Nanobody mutants against a Chloroflexota DUF503 protein

The target is a DUF503 domain-containing protein from a Chloroflexota bacterium.

Target sequence: MFVACLRLTLAMPENESLKGKRAVVHRLRDRVRQRFPVAVAEIESLDDRRLATIGVACVSNNAAHGHAVLMSIRDFVEDLRLDAELRDVETESLQAF

Starting nanobody, numbered sequentially along the chain: QVQLVESGGGLVQAGGTLKLSCAASGSTSSIDFLAWYRQAPGKQRELVASITYRDRPDYADSVKGRFTISKDNAENTLYLRMNSLKPEDTAVYYCKALVFTGGGSYEYWGQGTQVTVSS

Modelled complex:
Amino acid sequence: MFVACLRLTLAMPENESLKGKRAVVHRLRDRVRQRFPVAVAEIESLDDRRLATIGVACVSNNAAHGHAVLMSIRDFVEDLRLDAELRDVETESLQAF
Amino acid sequence: QVQLVESGGGLVQAGGTLKLSCAASGSTSSIDFLAWYRQAPGKQRELVASITYRDRPDYADSVKGRFTISKDNAENTLYLRMNSLKPEDTAVYYCKALVFTGGGSYEYWGQGTQVTVSS
């Protein structure tokens, strides 16, 4: 079993509130989950109103397929009209069992 | 809802060049990811090269520097330019498309095109 992991770092330099950040995070999470076979959550920087760290995970029997899902999500997020700036993208593949 | 048809295979001498094409039809605007696979006799099908919607390519180590994947969005066609061909590149080459929708993944395959590299 392979778990494909993606970590996205979003910056909102103009954002003034955690409510405003939450709206951006919810939009991203909902749009990604609606399209792709993944789990999505905010995983770090929870108390920072100008930074969101989003984790994405995909279970696959094939590491190449998991990678394809994550690269497609990166492209999808870059095309989203978010009030945020994508600053960092990191990926990792974990083999279990 | 996606149909893929490969062409451009054939017989070529070692060191030669071929360009494969994969024509996509149907719901082509929904394609998220395109790839070339190959299968030699008695071996498992293996990934050769892939390209994302935003033209981000990736390659198997065995073909890096020799093969180039590209696509033409206006023609809905995927390409594989193969330079410095070796006998070990002999295989049936397959085009694959991935579509992600509704929280699922859907894959589509072409029929394959034969590439034979003689020494």
């Amino acid at each position: 079993m392979f778990v494909a992991c993606l970590r996205l770092t979003l910056a909102m330099p103009e954002n003034e509130s955690l409510k405003g950040k939450r709206a951006v995070v919810h939009r991203l999470r909902d749009r990604v989950r609606q399209r792709f076979p993944v789990a999505v959550a905010e995983i770090e920087s929870l108390d920072d109103r100008r930074l969101a760290t989003i984790g994405v995970a995909c279970v696959s029997n094939n590491a190449a397929h998991g990678h394809a899902v994550l690269m497609s999500i990166r492209d999808f997020v870059e095309d989203l009209r978010l009030d945020a700036e994508l600053r960092d993208v990191e990926t990792e593949s974990l083999q279990a069992f | 809802q996606v149909q893929l048809v490969e062409s451009g295979g054939g017989l070529v001498q070692a060191g030669g060049t071929l360009k494969l094409s994969c024509a996509a039809s149907g719901s082509t605007s929904s394609i998220d990811f395109l790839a070339w696979y190959r299968q030699a006799p008695g071996k498992q099908r293996e990934l050769v090269a892939s390209i994302t919607y935003r033209d981000r390519p990736d390659y198997a180590d065995s073909v890096k520097g020799r093969f180039t994947i590209s696509k033409d969005n206006a023609e809905n066609t995927l390409y594989l330019r193969m330079n410095s061909l070796k006998p070990e590149d002999t295989a049936v080459y397959y085009c694959k498309a991935l579509v992600f929708t509704g929280g699922g993944s859907y894959e589509y395959w072409g029929q394959g095109t034969q590439v034979t590299v003689s020494s």

Nothing here was measured: all structures and effects on binding are computed predictions.

Mutant 1. Y53L and S105Y are made in the starting nanobody, the first working design. Its Tyr53 (CDR2) hydrogen-bonds through the backbone to the target's Asp75, and its Ser105 (CDR3) hydrogen-bonds to the target's His65. Next to the working design, this mutant is predicted to bind much worse. It has no reliable placement on the target and is dropped. Tyrosine may be too bulky beside His65, though either mutation could be responsible.

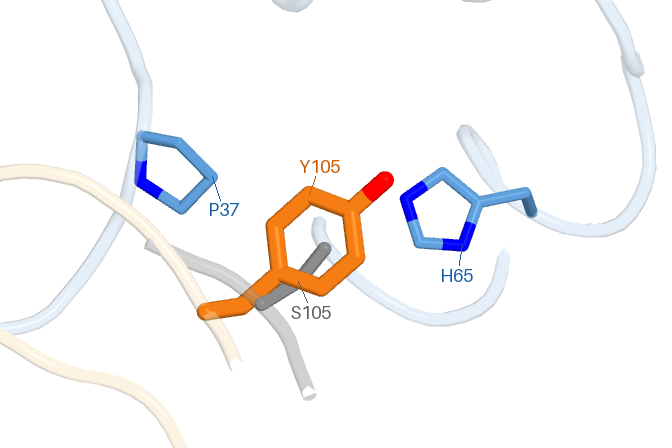
S105Y near the target's Pro37 and His65, with the old side chain gray, the new one orange and target residues blue. The close-ups each come from a single predicted structure, whose polar contacts are dashed; a bond that most other predictions lack is treated as absent in the text.

Mutant 2. R54F and R56Y replace two CDR2 arginines. Both lie against a target helix, Arg54 forming salt bridges with its Glu78 and Asp79, and Arg56 with its Asp75 and Glu78. The prediction is a far poorer binder than the working design, which stays. The binding mode becomes uncertain, plausibly because two largely nonpolar rings serve this acidic patch poorly.

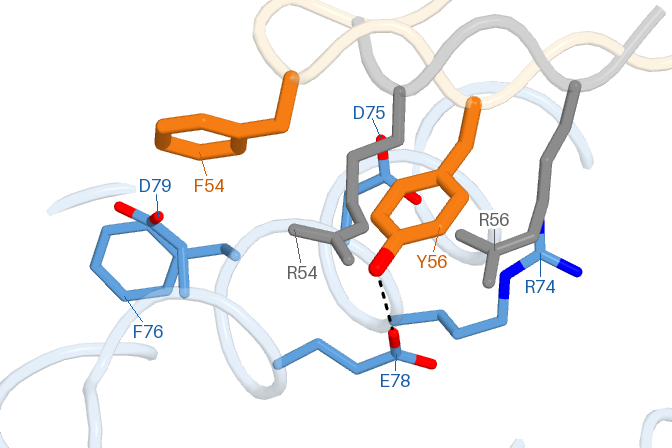
R54F and R56Y with the target's Arg74, Asp75, Glu78 and Asp79.

Mutant 3. D32Q and R54N put neutral amides in place of CDR1's Asp32, which pairs with the target's Arg35, and Arg54, which pairs with the target's Glu78 and Asp79. Against the target, the mutant is expected to perform far worse than the working design, and it is discarded. No dependable complex emerges. Giving up charge pairs on two target helices at once may cost too much.

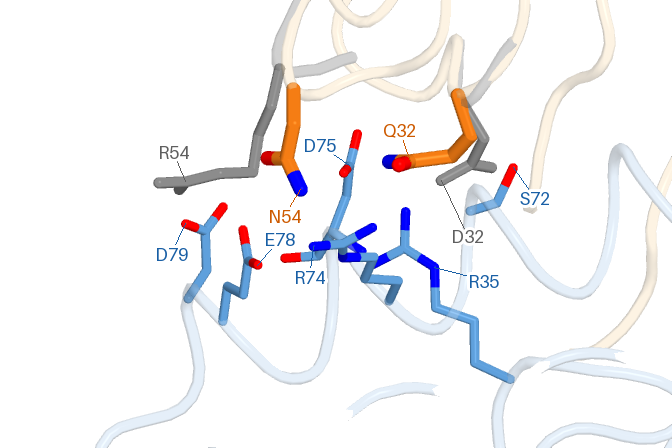
D32Q and R54N laid onto the working design's pose, with the target's Arg35, Glu78 and Asp79.

Mutant 4. R56N and S105T alter Arg56, which bridges the target's Asp75 and Glu78 while lying against its like-charged Arg74, and Ser105, the partner of the target's His65. Versus the working design, the mutant is modelled as binding much more weakly and is not kept. Its position is unresolved. Asparagine lacks arginine's reach and charge, and threonine's extra methyl may crowd His65.

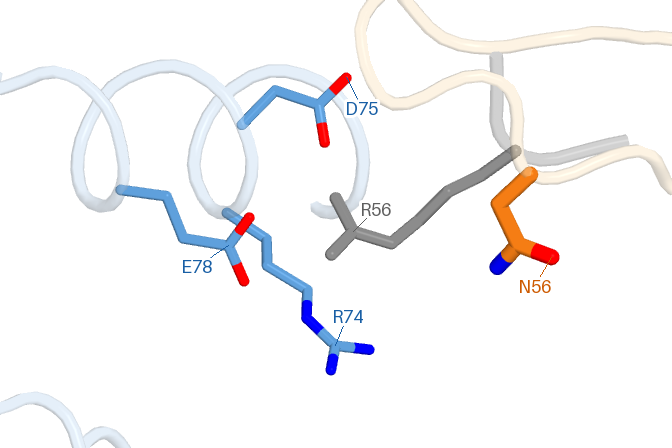
R56N laid onto the working design's pose, with the target's Arg74, Asp75 and Glu78.

Mutant 5. S30T and D32P both fall in CDR1, where Ser30 grazes the target's Arg35 and Asp32 forms a salt bridge with it. Next to the working design, the mutant is predicted to bind worse, so neither mutation stays. Thr30 has no lasting contact, and Pro32 only brushes the target's Ser72. The lost salt bridge is a likely cause, though proline may also constrain the loop.

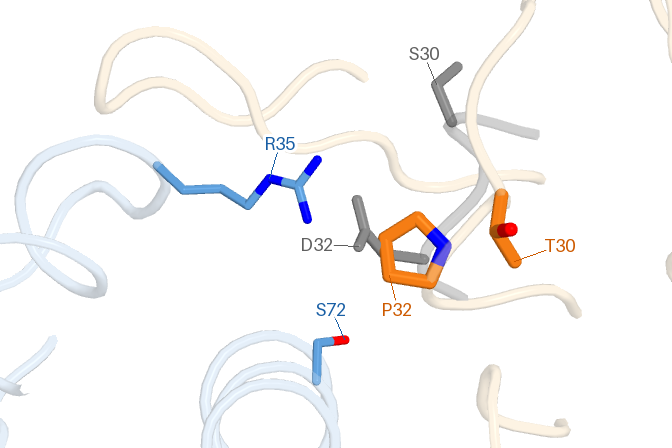
D32P and S30T with the target's Arg35 and Ser72.

Mutant 6. D32E lengthens the acid paired with the target's Arg35, and F33Y adds a hydroxyl to the CDR1 ring resting on the target's Ala68. The computed result is a much poorer binder than the working design, which is retained. Although both mutations are conservative, the nanobody finds no clear docking position. The fit may be too close for a longer acid, a more polar ring, or both.

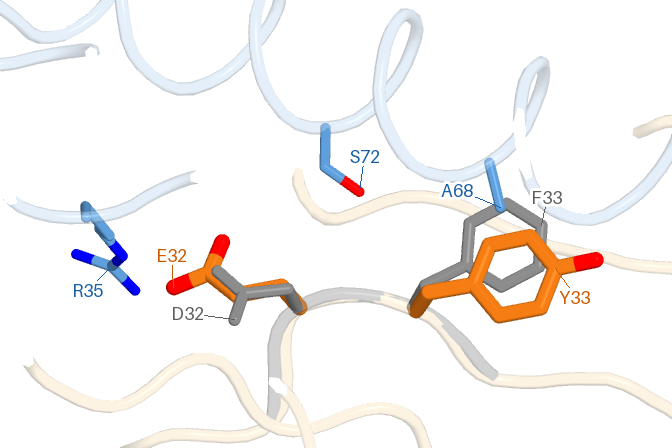
F33Y and D32E laid onto the working design's pose, with the target's Arg35, Ala68 and Ser72.

Mutant 7. T52S and G104E change CDR2's Thr52, which touches the target's Met71 and hydrogen-bonds to its Asp75, and CDR3's Gly104, which skims the target's Arg35 and Pro37. Against the target, the mutant is predicted to perform better than the working design, and it takes over that role. Ser52 keeps the hydrogen bond but leaves Met71, while Glu104 makes the same faint contacts as glycine. These contacts do not explain the gain. Longer-range attraction between Glu104 and Arg35 is possible, but neither mutation is tested alone.

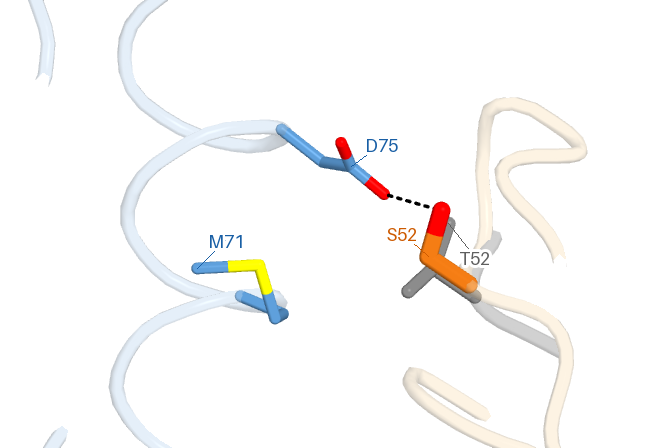
T52S with the target's Met71 and Asp75.

Mutant 8. F33W enlarges the ring on the target's Ala68, and R56N removes the arginine that bridges the target's Asp75 and Glu78. Versus the working design, the mutant is expected to bind more weakly and is set aside. Trp33 still rests on Ala68, but Asn56 scarcely reaches the target's Arg74 and Asp75. The missing salt bridges are the likelier cause, consistent with mutants 2 and 4.

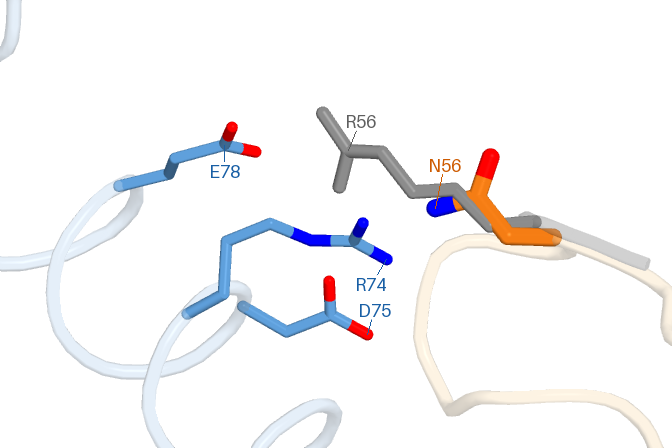
R56N with the target's Arg74, Asp75 and Glu78.

Mutant 9. T101Q and G103L sit in the stretch of CDR3 that pairs backbone to backbone with the target, Thr101 with Arg35 and Gly103 with Gln34 and Arg35. Next to the working design, the mutant is predicted to bind far worse and is dropped. Its placement is unreliable. Glycine permits close approach and unusual backbone angles, so a side chain at 103 may disrupt the pairing.

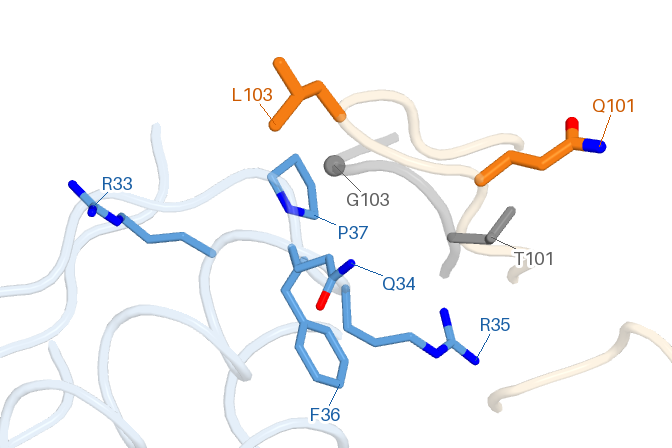
G103L and T101Q with the target's Gln34, Arg35 and Phe36.

Mutant 10. S105N alone replaces the serine that hydrogen-bonds to the target's His65. The prediction is a much poorer binder than the working design, which stands. Asn105 keeps a hydrogen bond to His65 and also presses against it, so the contacts give no evident reason for the loss. The larger amide may displace the neighbouring CDR3 backbone.

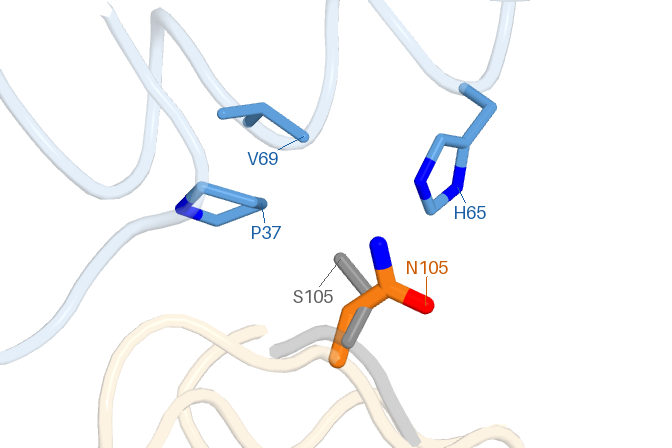
S105N with the target's Pro37, His65 and Val69.

Mutant 11. T101I and G103F put hydrophobic side chains on the binder residues whose backbones bond to the target's Gln34 and Arg35. Against the target, the mutant is modelled as performing far worse than the working design and is not kept. No trustworthy arrangement is found. As in mutant 9, bulk at 103 is a plausible cause, though position 101 changes too.

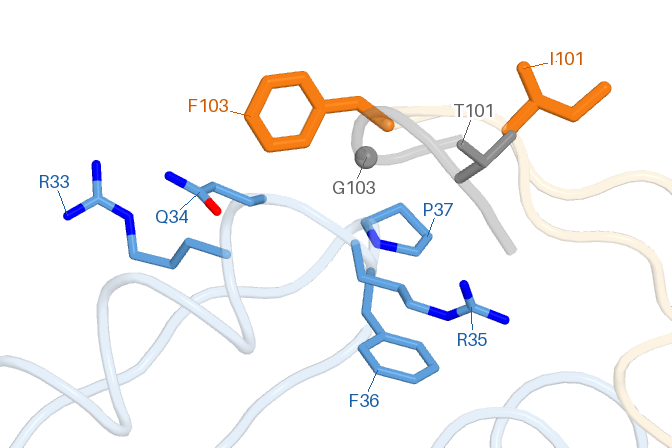
G103F and T101I with the target's Gln34, Arg35 and Phe36.

Mutant 12. D32T and R54K replace Asp32, paired with the target's Arg35, and Arg54, which lies against the target's Asp75 and Glu78 and forms salt bridges with Glu78 and Asp79. Versus the working design, the mutant is predicted to bind more weakly and is discarded. Thr32 offers Arg35 only a neutral hydrogen bond. Lys54 retains both salt bridges but loses the close packing against Glu78. Either loss could account for the decline.

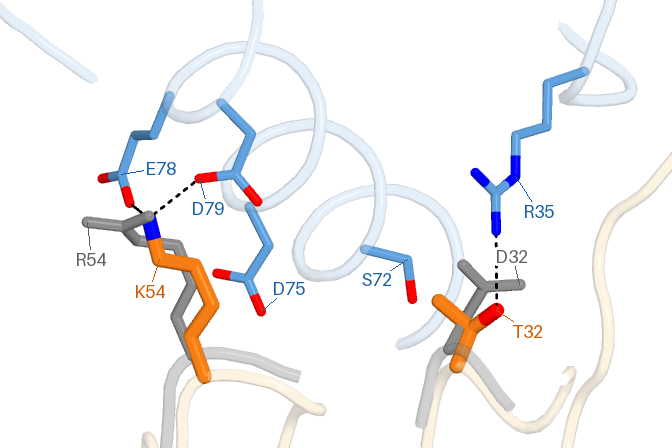
R54K and D32T with the target's Arg35, Asp75, Glu78 and Asp79.

Mutant 13. F100D and T101E introduce two acids into CDR3. Phe100 nestles among the target's Phe36, Val69 and Ser72, and both old residues bond through their backbones to the target's Arg35. Next to the working design, the mutant is expected to bind much worse and is dropped. The complex is poorly defined, probably because a short, charged aspartate cannot fill a largely hydrophobic site.

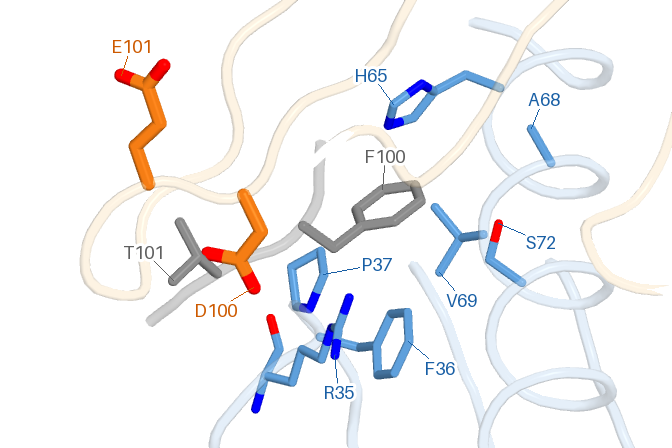
F100D and T101E laid onto the working design's pose, with the target's Arg35, Phe36, Val69 and Ser72.

Mutant 14. Y53R alone replaces the CDR2 tyrosine whose backbone hydrogen-bonds to the target's Asp75. The computed result is a better binder than the working design, and the mutation is carried forward. Arg53 keeps that bond and comes close to the target's like-charged Arg35. No new salt bridge explains the gain, but extra positive charge near the target's Asp75 and Asp79 may outweigh the repulsion.

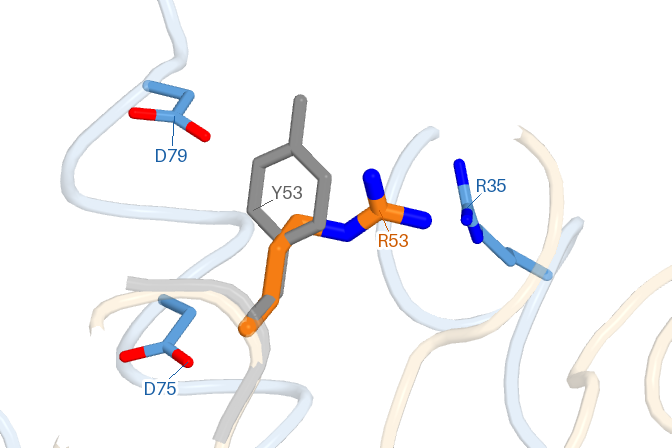
Y53R with the target's Arg35, Asp75 and Asp79.

Mutant 15. F100Y adds a hydroxyl to the ring held by the target's Phe36, Val69 and Ser72, while S105L removes the hydroxyl bonded to the target's His65. Against the target, the mutant is predicted to perform far worse than the working design, which stays. Its binding mode cannot be established. Tyrosine may bury an unpaired polar group, and leucine is both larger than serine and unable to hydrogen-bond through its side chain.

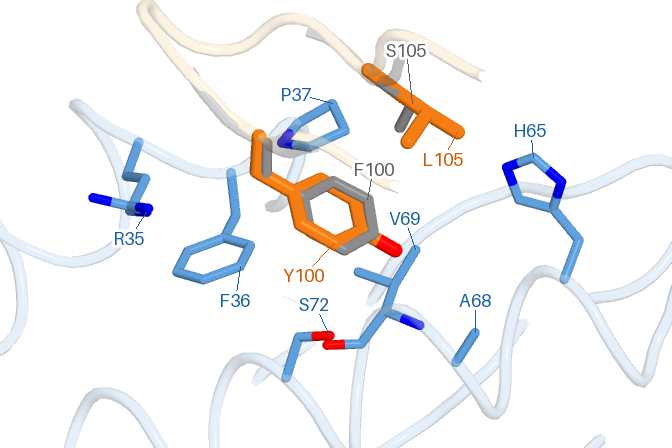
F100Y and S105L with the target's Phe36, His65, Val69 and Ser72.

Mutant 16. S105N is tried again, now alongside Arg53, with Ser105 still hydrogen-bonded to the target's His65 beforehand. Versus the working design, the mutant is modelled as binding more weakly and is not adopted. This time Asn105 leans on His65 without a hydrogen bond. Since mutant 10 keeps that bond and still declines, serine's small size probably matters as well.

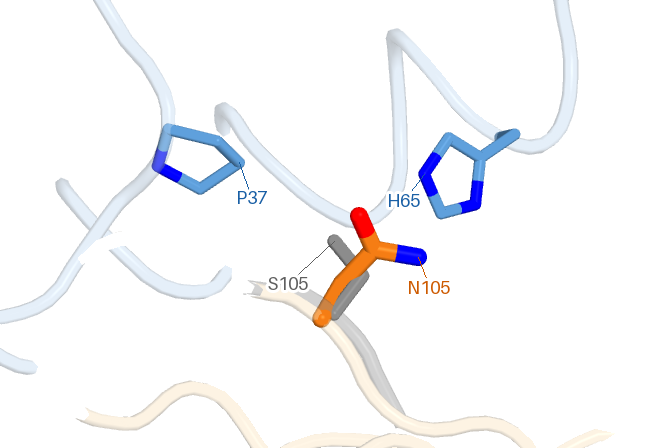
S105N with the target's Pro37 and His65.

Mutant 17. F33L and G103F change the CDR1 ring on the target's Ala68 and the CDR3 glycine bonded to the backbone of the target's Gln34 and Arg35. Next to the working design, the mutant is predicted to bind much worse and is set aside. It has no settled position. Gly103 is the replaced residue shared with mutants 9 and 11, which strengthens the case for glycine, although Leu33 may also cover Ala68 less well.

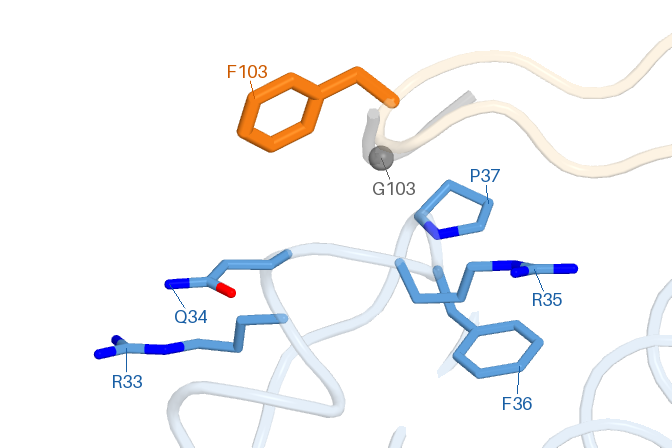
G103F with the target's Gln34, Arg35 and Phe36.

Mutant 18. S30R and R54H replace Ser30, by now without any consistent target contact, and Arg54, with its salt bridges to the target's Glu78 and Asp79. The prediction is a better binder, and this becomes the working design. Arg30 also makes no lasting contact. His54 hydrogen-bonds to both acids, keeps the backbone bond to the target's Asp75, and lies against Asp75 and Glu78. Close fit with polar contacts may matter more here than charge, which would agree with Lys54 in mutant 12, but a contribution from Arg30 cannot be excluded.

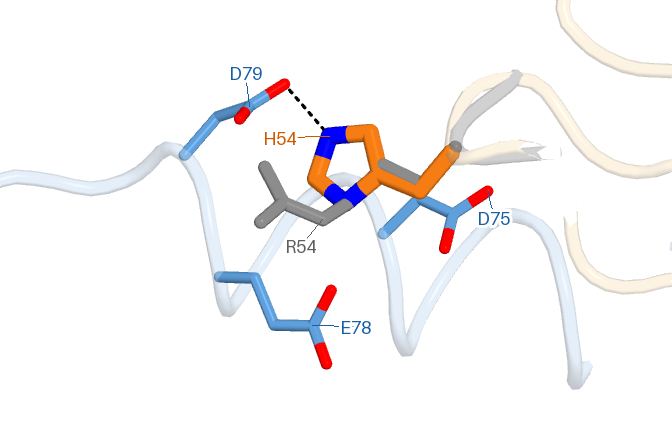
R54H with the target's Asp75, Glu78 and Asp79.

Mutant 19. L98P and G102R alter CDR3, where Leu98 rests against the target's His65 and Gly102 now only grazes the target's Gln34 and Arg35. Against the target, the mutant is expected to perform far worse than the working design and is dropped. Pro98 leaves His65 and just brushes the target's Ala68, while Arg102 adds nothing to glycine's contacts. The binder's Asp32, Phe100 and Glu107 gain contacts with the target's Ser72, Ala68 and His65, respectively. This suggests a shifted interface that fails to make up for losing Leu98.

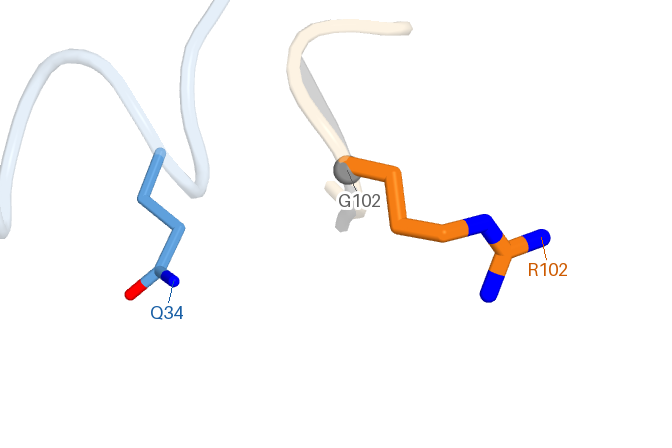
G102R with the target's Gln34.

The best design overall is mutant 18, carrying S30R, T52S, Y53R, R54H and G104E. It is predicted to bind far better than the starting nanobody, with a confidently modelled interface. Compared with the start, its Phe33 also reaches the target's Met71, its Arg53 lies against the target's Asp75, and its Asp58 hydrogen-bonds to the target's His67.

Final sequence: QVQLVESGGGLVQAGGTLKLSCAASGSTSRIDFLAWYRQAPGKQRELVASISRHDRPDYADSVKGRFTISKDNAENTLYLRMNSLKPEDTAVYYCKALVFTGGESYEYWGQGTQVTVSS

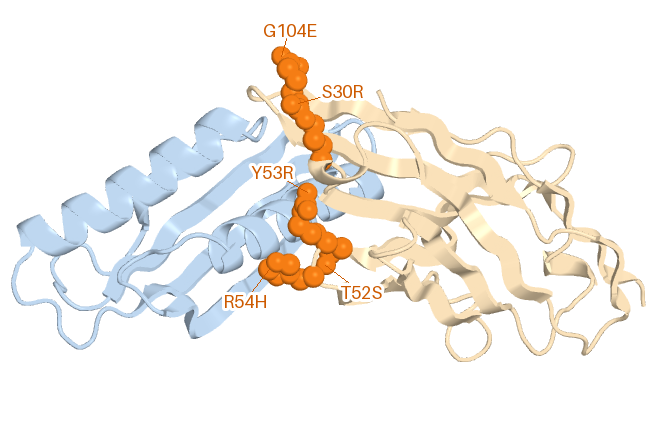
The whole final complex, with the target pale blue, the binder pale orange and side chains that differ from the start as orange spheres.

The predictions favor a polar, partly basic CDR2 against the target's acidic Asp75, Glu78 and Asp79. That means a small hydroxyl at binder position 52, arginine at 53 and 56, and at 54 a side chain that both fits closely and hydrogen-bonds, such as histidine. The target's Arg35 appears best served by aspartate at binder position 32.

For the nonpolar surface, the predictions favor phenylalanine at binder position 100, against the target's Phe36 and Val69, and at 33, against its Ala68 and Met71. The target's His65 is best matched by the binder's Leu98 and Ser105, while the backbone of the target's Gln34 and Arg35 pairs with the binder's Thr101 and Gly103.

The clearest thing to avoid is enlarging the binder's Ser105, where even asparagine alone lowers predicted binding. On the weaker evidence of paired mutations, the predictions also argue against bulk at 103, polar groups at 100, proline at 98, and giving up the salt bridges of the binder's Asp32 or Arg56.